The starting design is a nanobody modelled against a DUF771 domain-containing protein from Carnobacteriaceae. It sits on a stretch of helix and loop, reaching it with all three CDRs and several framework residues. All the structures and effects described here come from structure prediction, so real binding may differ.

Target sequence: MQTLDIQVQVPEDHVLIKRTELDELKNNDLTGKVWEMKDLSQATRRSADWLKEYILYPYRSDLEAFVKYPRGKGDRWKFGAKQMSRWLEDHLEEVM

Starting nanobody: EVQLVESGGGLVQAGGSLRLSCVASGITIANDILAWYRQPPGNERDWVATIRGTTLSYADSVKGRFTVSRDNAKNTLYLQMNSLEPEDTATYYCWDVTARIWGQGTLVTVSS

Backbone model:
């Protein structure tokens, strides 16, 4: 196999990364993703009951912009994943 | 000893009103996040209302009928319950989220 060696300058506002690293960054991007209670429990390592009693209902007025609270039996919790993750980060003491 | 003691429960006709009180002793509740929960007979404990600072929030099933309030001078949390329905029958508990303390509960029975 013949190869041609060329030099390509990377602009200062750009970086070279492996495709696998780019794919990992995309997978970790929560934009537009919806969590259910299972996801929130895994992210916080807290039970659903703990999250309801200490976080979800005490802070409902703040969270209901991006959290769907169940209205009755059979209705499921839904969370804007990016917004919820940011809220948890800003309120880490309450979660811990 | 730190405790929360609910009172004001009882038997009331549908459409009636009750005011529940939760008196705290051994702690000051003025800066705490406080809530009311209820447990209908044979069912799980359900959230009713929360007070956090000046912010109030309510379960959809009680919004417009129930009002949560706090009197810091009396170290007391209140739940004013109006337009009561048979579905409101439950044992009502106060919950201090900050101190992590439950009250013992007061029974409310709403007859049709």
């Amino acid at each position: 196999m013949q190869t041609l060696d060329i030099q390509v300058q990377v602009p200062e506002d750009h970086v070279l990364i492996k495709r696998t690293e780019l794919d990992e960054l995309k997978n970790n991007d929560l934009t537009g993703k919806v969590w259910e209670m299972k996801d929130l429990s895994q992210a916080t390592r807290r039970s659903a009951d703990w999250l309801k009693e200490y976080i979800l209902y005490p802070y409902r007025s703040d969270l209901e912009a991006f959290v769907k609270y169940p209205r009755g039996k059979g209705d499921r919790w839904k969370f804007g994943a990016k917004q919820m993750s940011r809220w948890l980060e800003d309120h880490l003491e309450e979660v811990m | 000893e730190v405790q929360l003691v609910e009172s004001g429960g009882g038997l009331v006709q549908a459409g009636g009103s009750l005011r529940l009180s939760c008196v705290a002793s051994g702690i000051t509740i003025a800066n705490d996040i406080l809530a009311w929960y209820r447990q209908p007979p044979g069912n799980e404990r359900d959230w009713v209302a929360t007070i956090r600072g000046t912010t109030l929030s309510y379960a959809d099933s009680v919004k417009g009928r129930f009002t949560v309030s706090r009197d810091n001078a009396k170290n007391t949390l209140y739940l004013q319950m109006n337009s009561l329905e048979p579905e409101d029958t439950a044992t009502y508990y106060c919950w201090d989220v900050t101190a992590r303390i439950w009250g013992q509960g007061t029974l409310v029975t709403v007859s049709s």

Numbering runs sequentially along each chain, with no antibody scheme. The nanobody's Ile33 (CDR1) rests on the target's Pro58 and Tyr59, and its Thr50 (CDR2) on Pro58. Arg52, also in CDR2, lies against the target's Tyr59, hydrogen bonds to Ser61 and the Pro58 backbone, and forms a salt bridge with Asp62.

In CDR3, Trp95, Val97 and Arg100 gather around the target's Tyr54, with Val97 also reaching Pro58 and Trp95 bonding to the Glu53 backbone. From the framework, Trp47 covers the target's Tyr57 and Arg60, Asp60 pairs with that arginine, and Trp102 leans on Glu53. Each candidate is built on the running best and compared with it.

What does V97A+R100S do in CDR3? It ranks far lower, and the model cannot place the nanobody with confidence. Both original side chains lay on the target's Tyr54, so shortening them together plausibly leaves too little to cover that ring.

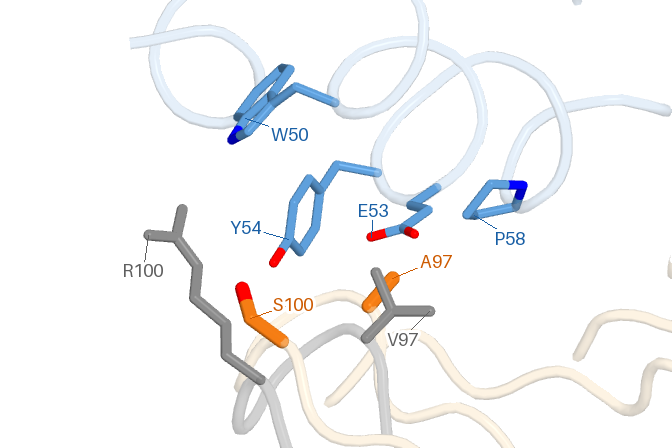
V97A+R100S near the target's Glu53, Tyr54 and Pro58, with old side chains in gray, new ones in orange and target residues in blue. Dashes in these pictures mark polar contacts in a single prediction; some don't hold up in repeat predictions, and the text doesn't count them.

How does R52G+T55N fare in CDR2? It is predicted to bind much worse, with no reliable pose. The nanobody's Thr55 only grazed the target's Ser61, whereas Arg52 supplied hydrogen bonds, packing and a salt bridge. Glycine has no side chain to offer, making it the likelier cause.

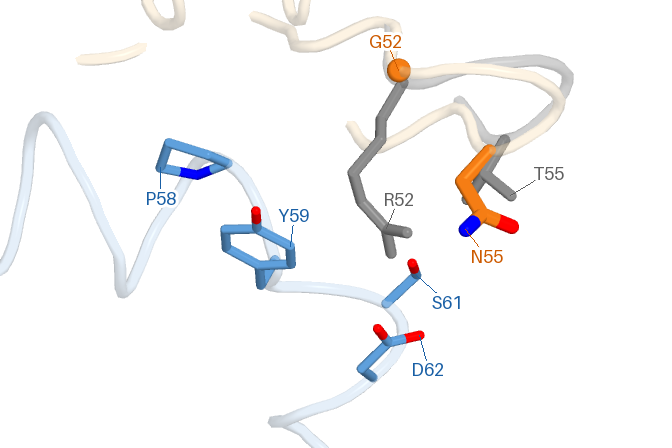
R52G+T55N overlaid on the earlier pose, beside the target's Pro58, Tyr59, Ser61 and Asp62.

What about I33F+R100V? This candidate comes out far behind in the prediction, its position on the target uncertain. Phenylalanine may be too bulky where isoleucine met the target's Pro58 and Tyr59, while valine lacks the reach that arginine had toward Tyr54.

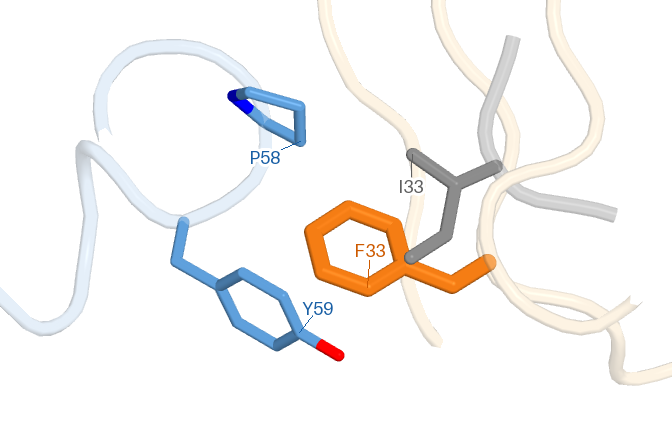
I33F beside the target's Pro58 and Tyr59.

Where does T55I+W95Q land? It ranks higher and becomes the running best. The nanobody's Ile55 just brushes the target's Ser61, as threonine did. Gln95 keeps the hydrogen bond to the Glu53 backbone but gives up tryptophan's packing on Tyr54.

Nearby, the nanobody's Tyr37 now rests on Glu53, and its Arg100 bonds to the backbone of the target's Glu94, though it also nears the like charge of the target's Arg46. A slimmer residue at 95 may let its neighbours settle differently, but the gain belongs to the pair.

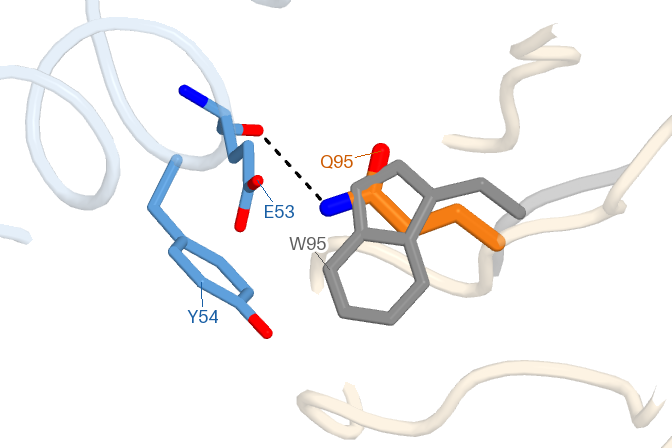
W95Q with the target's Glu53 and Tyr54.

How does I55Y+R100M compare? The modelled interaction gets much weaker, and no dependable pose emerges. Methionine is long enough to resemble arginine, but lacks the charged tip and cannot donate a side-chain hydrogen bond to the target's Glu94. A large tyrosine near the target's Ser61 could also contribute.

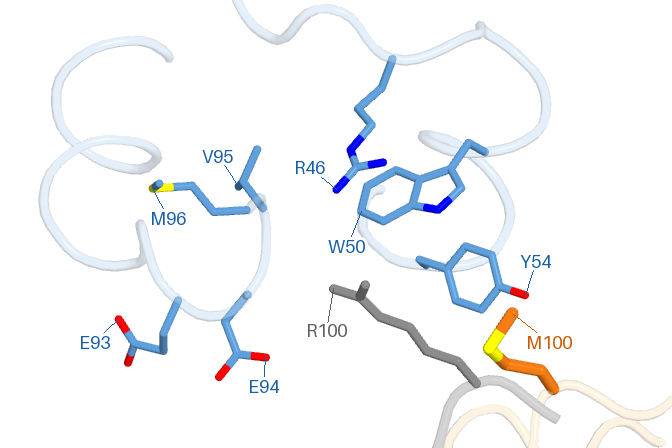
R100M among the target's Arg46, Trp50, Tyr54 and Glu94.

What happens with Y58H+R100N? It ranks far lower, without a convincing placement. The nanobody's Tyr58 in CDR2 made only glancing contact with the target's Arg60. Suspicion falls more on asparagine, which is polar but probably too short to lie along the target's Tyr54 as arginine did.

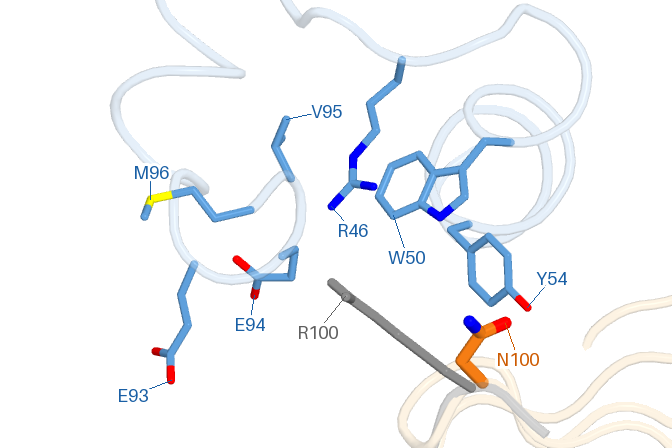
R100N superimposed on the earlier pose, with the target's Arg46, Trp50, Tyr54 and Glu94.

And I33D+V97L? These substitutions are expected to hurt badly, and the pose becomes uncertain. Both original residues touched the target's Pro58. Aspartate would bring a charge against that nonpolar ring, while leucine would need more room than valine beside the target's Tyr54.

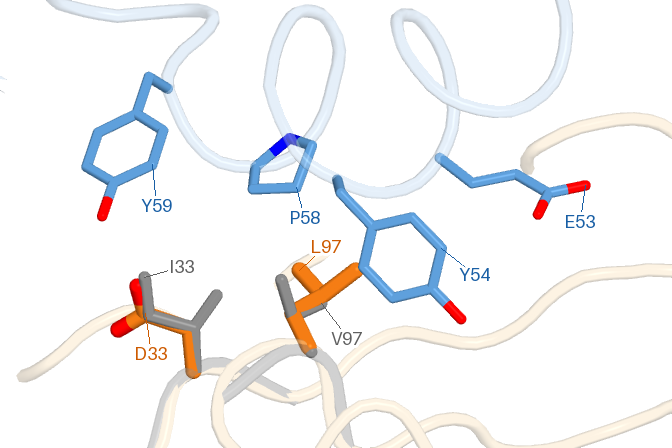
I33D+V97L laid onto the earlier pose, near the target's Tyr54, Pro58 and Tyr59.

What does Y58Q+Q95W, which restores the original tryptophan, do? It comes out behind in the prediction. The nanobody's Gln58 skims the target's Arg60 just as tyrosine did, and Trp95 regains its packing on Tyr54 while keeping the Glu53 bond.

However, the nanobody's Arg100 loses its hydrogen bond to the target's Glu94, and Trp102 loses one that it makes to Tyr54 in the running best. This supports the idea that bulk at 95 comes at its neighbours' expense, although Y58Q prevents a clean test.

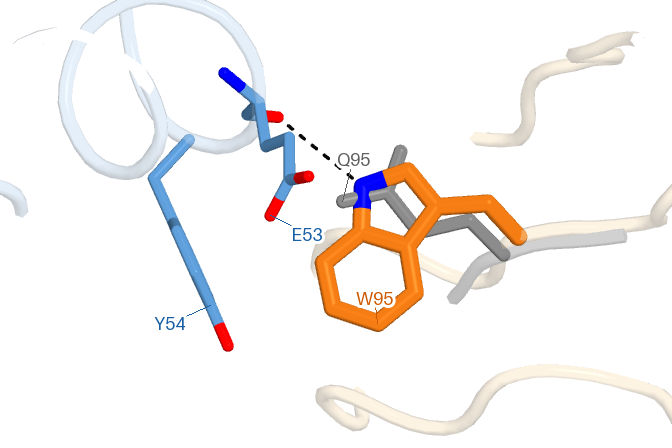
Q95W next to the target's Glu53 and Tyr54.

How does T50R+R100Y turn out? Predicted binding is much worse, with no trustworthy pose. A small threonine against the target's Pro58 becomes a long, charged residue that may not fit. At the nanobody's position 100, a rigid ring replaces the flexible chain that lay on the target's Tyr54.

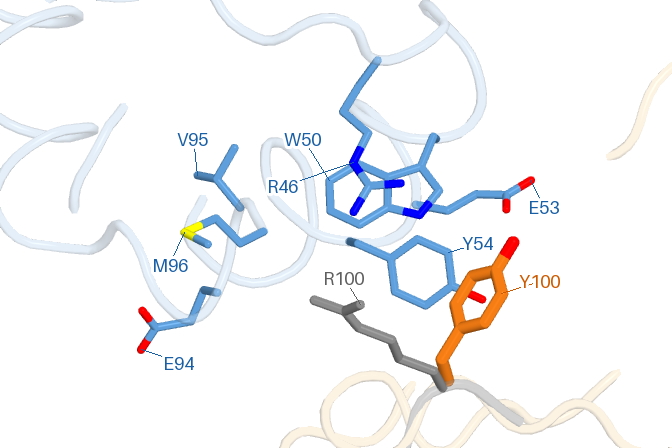
R100Y overlaid on the earlier pose, among the target's Arg46, Trp50, Tyr54 and Glu94.

What is the effect of Q95N+R100H? The modelled interaction gets weaker. Asn95, one carbon shorter than glutamine, loses the hydrogen bond and hardly reaches the target's Glu53. His100 both packs against and bonds to the target's Tyr54, but no longer reaches Glu94.

The nanobody's Asp60 regains its salt bridge with the target's Arg60, while Tyr37 leaves Glu53 and Trp102 loses its bond to Tyr54. The new contacts apparently do not make up for those lost.

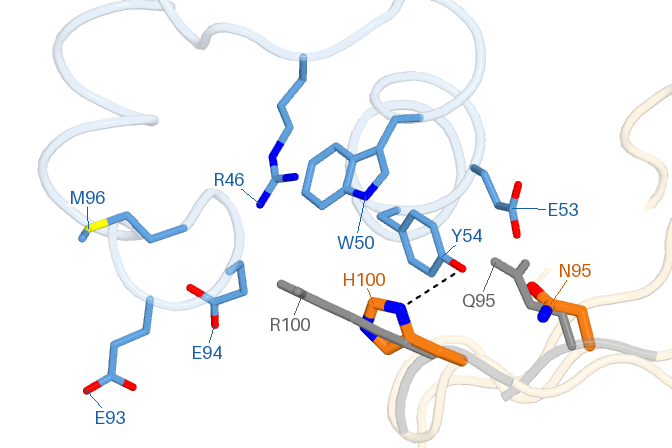
Q95N+R100H with the target's Arg46, Glu53, Tyr54 and Glu94.

Where does T98N+R100K rank? It ranks higher and takes over as the running best. Position 98 in CDR3 has no consistent target contact with either residue. Lys100 still lies on the target's Tyr54, dropping both the bond to Glu94 and the close approach to Arg46.

Lysine keeps a long chain and a positive tip while perhaps easing repulsion from that arginine. The Glu94 bond therefore looks dispensable, though T98N may share the credit.

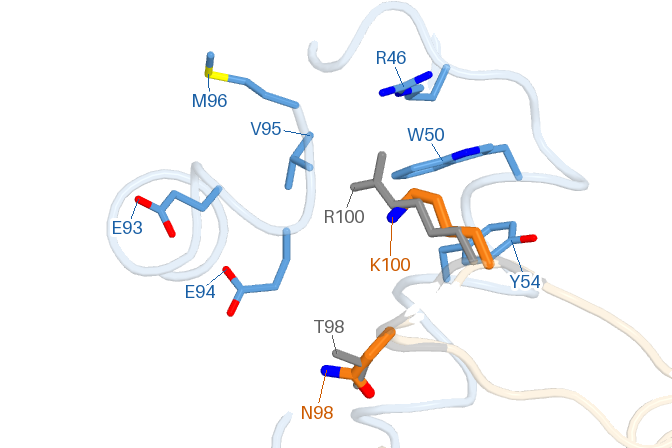
R100K near the target's Arg46, Trp50, Tyr54 and Glu94.

What comes of R52H+V97I? It falls far behind in the prediction and cannot be placed reliably. Histidine is shorter than arginine and mostly neutral, an unlikely salt-bridge partner for the target's Asp62. Isoleucine also adds a carbon where valine met the target's Tyr54 and Pro58.

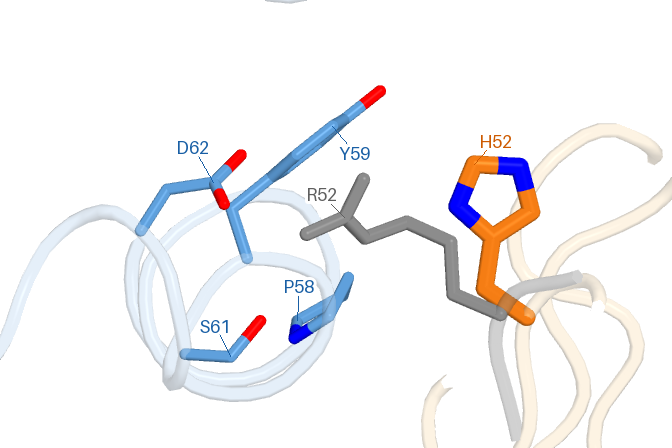
R52H superimposed on the earlier pose, beside the target's Pro58, Tyr59, Ser61 and Asp62.

How about T50I+R52S? The candidate is predicted to bind far worse, its pose unresolved. Isoleucine could in principle suit the target's Pro58. Serine can hydrogen bond, but it is uncharged and too small to span the target's loop from Pro58 to Asp62 as arginine did.

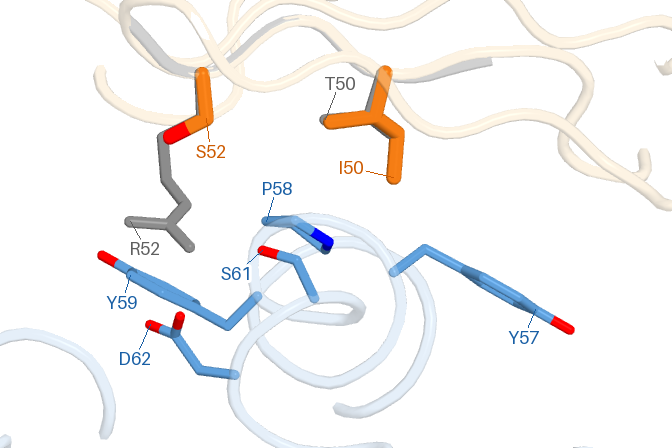
T50I+R52S laid onto the earlier pose, along the target's Tyr57, Pro58, Tyr59, Ser61 and Asp62.

What does I33L+R52G do? It ranks much lower, and the model settles on no clear pose. Leucine keeps the nonpolar character facing the target's Pro58 and Tyr59. Glycine at the nanobody's position 52 has now fared badly with two different partners, which points toward the missing arginine.

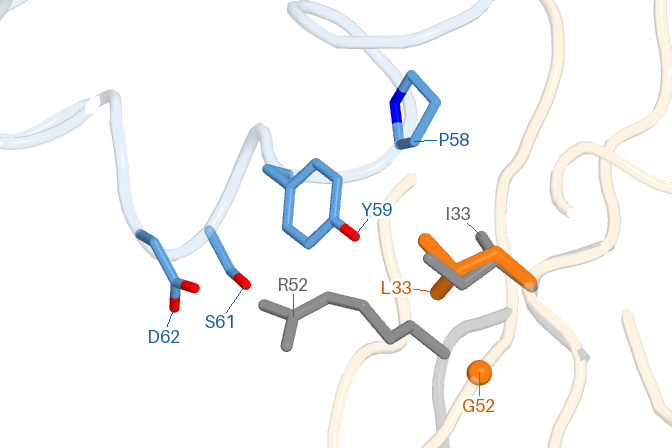
I33L+R52G overlaid on the earlier pose, with the target's Pro58, Tyr59, Ser61 and Asp62.

How do the two aromatics of T50W+R52Y fare? The modelled interaction becomes far weaker, and the placement is unreliable. Two large rings may crowd the target's Pro58, which both original residues contacted. Tyrosine also offers no positive charge to the target's Asp62.

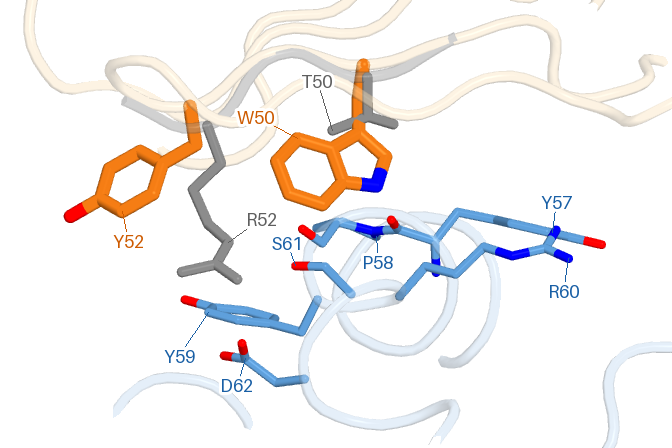
T50W+R52Y superimposed on the earlier pose, along the target's Tyr57 through Asp62.

What happens with D32N+S57T? It comes out ahead in the prediction and is the new running best. The nanobody's position 32 in CDR1 makes no lasting target contact before or after. In CDR2, Thr57 keeps serine's light touch on the target's Ser61 and also brushes Tyr57, while Thr50 no longer packs on Pro58. These small shifts do not explain the gain.

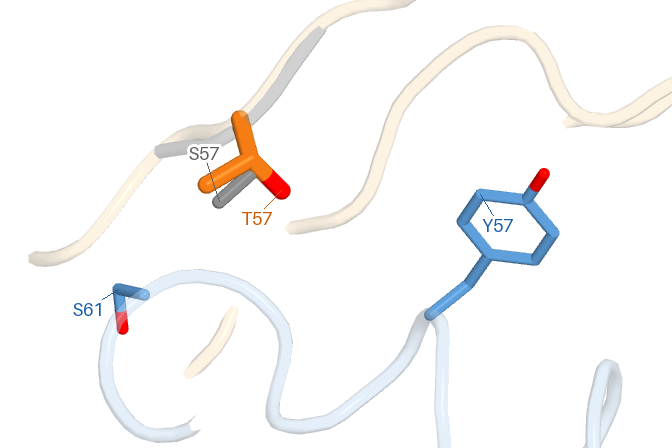
S57T beside the target's Tyr57 and Ser61.

Where does I33V+R52E end up? It is expected to hurt greatly, and no firm pose is found. Glutamate reverses the charge facing the target's Asp62, probably turning attraction into repulsion. Valine also offers less surface to the target's Pro58 and Tyr59.

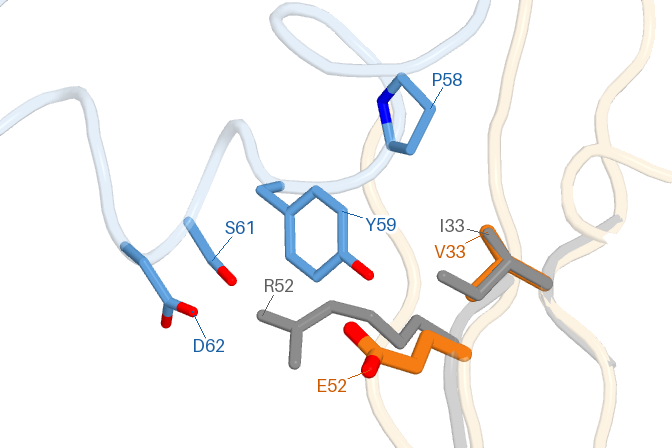
I33V+R52E laid onto the earlier pose, near the target's Pro58, Tyr59, Ser61 and Asp62.

And R52T+K100I? It ranks far lower, again without a secure placement. Two long, positive side chains become short, branched, neutral ones. That plausibly weakens the hold on the target's Asp62 loop and its Tyr54 at once.

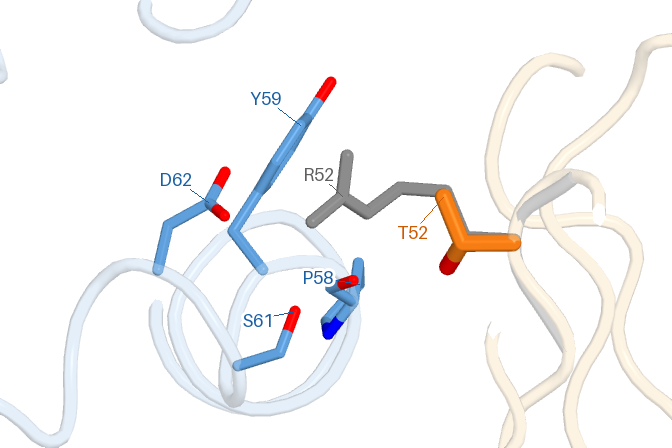
R52T overlaid on the earlier pose, with the target's Pro58, Tyr59, Ser61 and Asp62.

The best design overall carries D32N+T55I+S57T+W95Q+T98N+R100K. It ranks far above the start, and its interface is predicted with confidence.

Final nanobody: EVQLVESGGGLVQAGGSLRLSCVASGITIANNILAWYRQPPGNERDWVATIRGTILTYADSVKGRFTVSRDNAKNTLYLQMNSLEPEDTATYYCQDVNAKIWGQGTLVTVSS

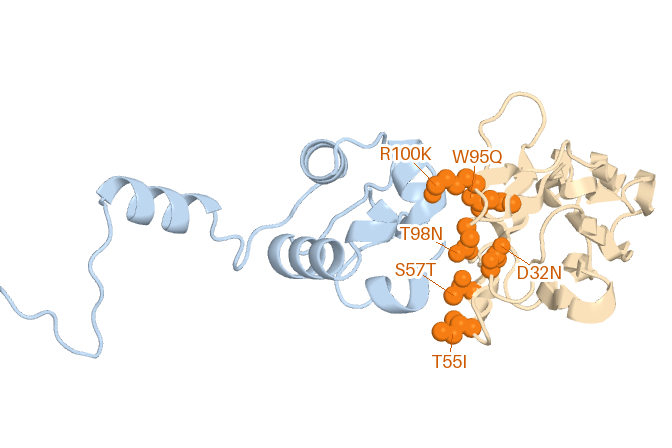
The final complex, with the target in pale blue, the nanobody in pale orange and side chains that differ from the start as orange spheres.

The predictions favor a nanobody that holds two neighbouring patches. At the target's loop and the helix after it, they favor arginine at nanobody position 52, which reaches Pro58, Tyr59, Ser61 and Asp62 together. Modest nonpolar residues, Ile33 and Val97, cover the target's Pro58, while Trp47 lies over its Tyr57 and Arg60.

At the target's Glu53 and Tyr54, they favor glutamine at nanobody position 95, slim but long enough to bond to the Glu53 backbone, and a long, positive side chain at 100, preferably lysine, lying on Tyr54. The framework completes this patch: Tyr37 and Trp102 pack on Glu53, Arg45 forms a salt bridge with it, and Trp102 hydrogen bonds to Tyr54.

The changes to avoid are replacing the nanobody's Arg52, putting a neutral residue at 100, reshaping Ile33 or Val97, and enlarging Thr50. Every substitution was tested in a pair, so these preferences are inferred, and they are best supported at positions 52 and 100, where many different replacements ranked lower.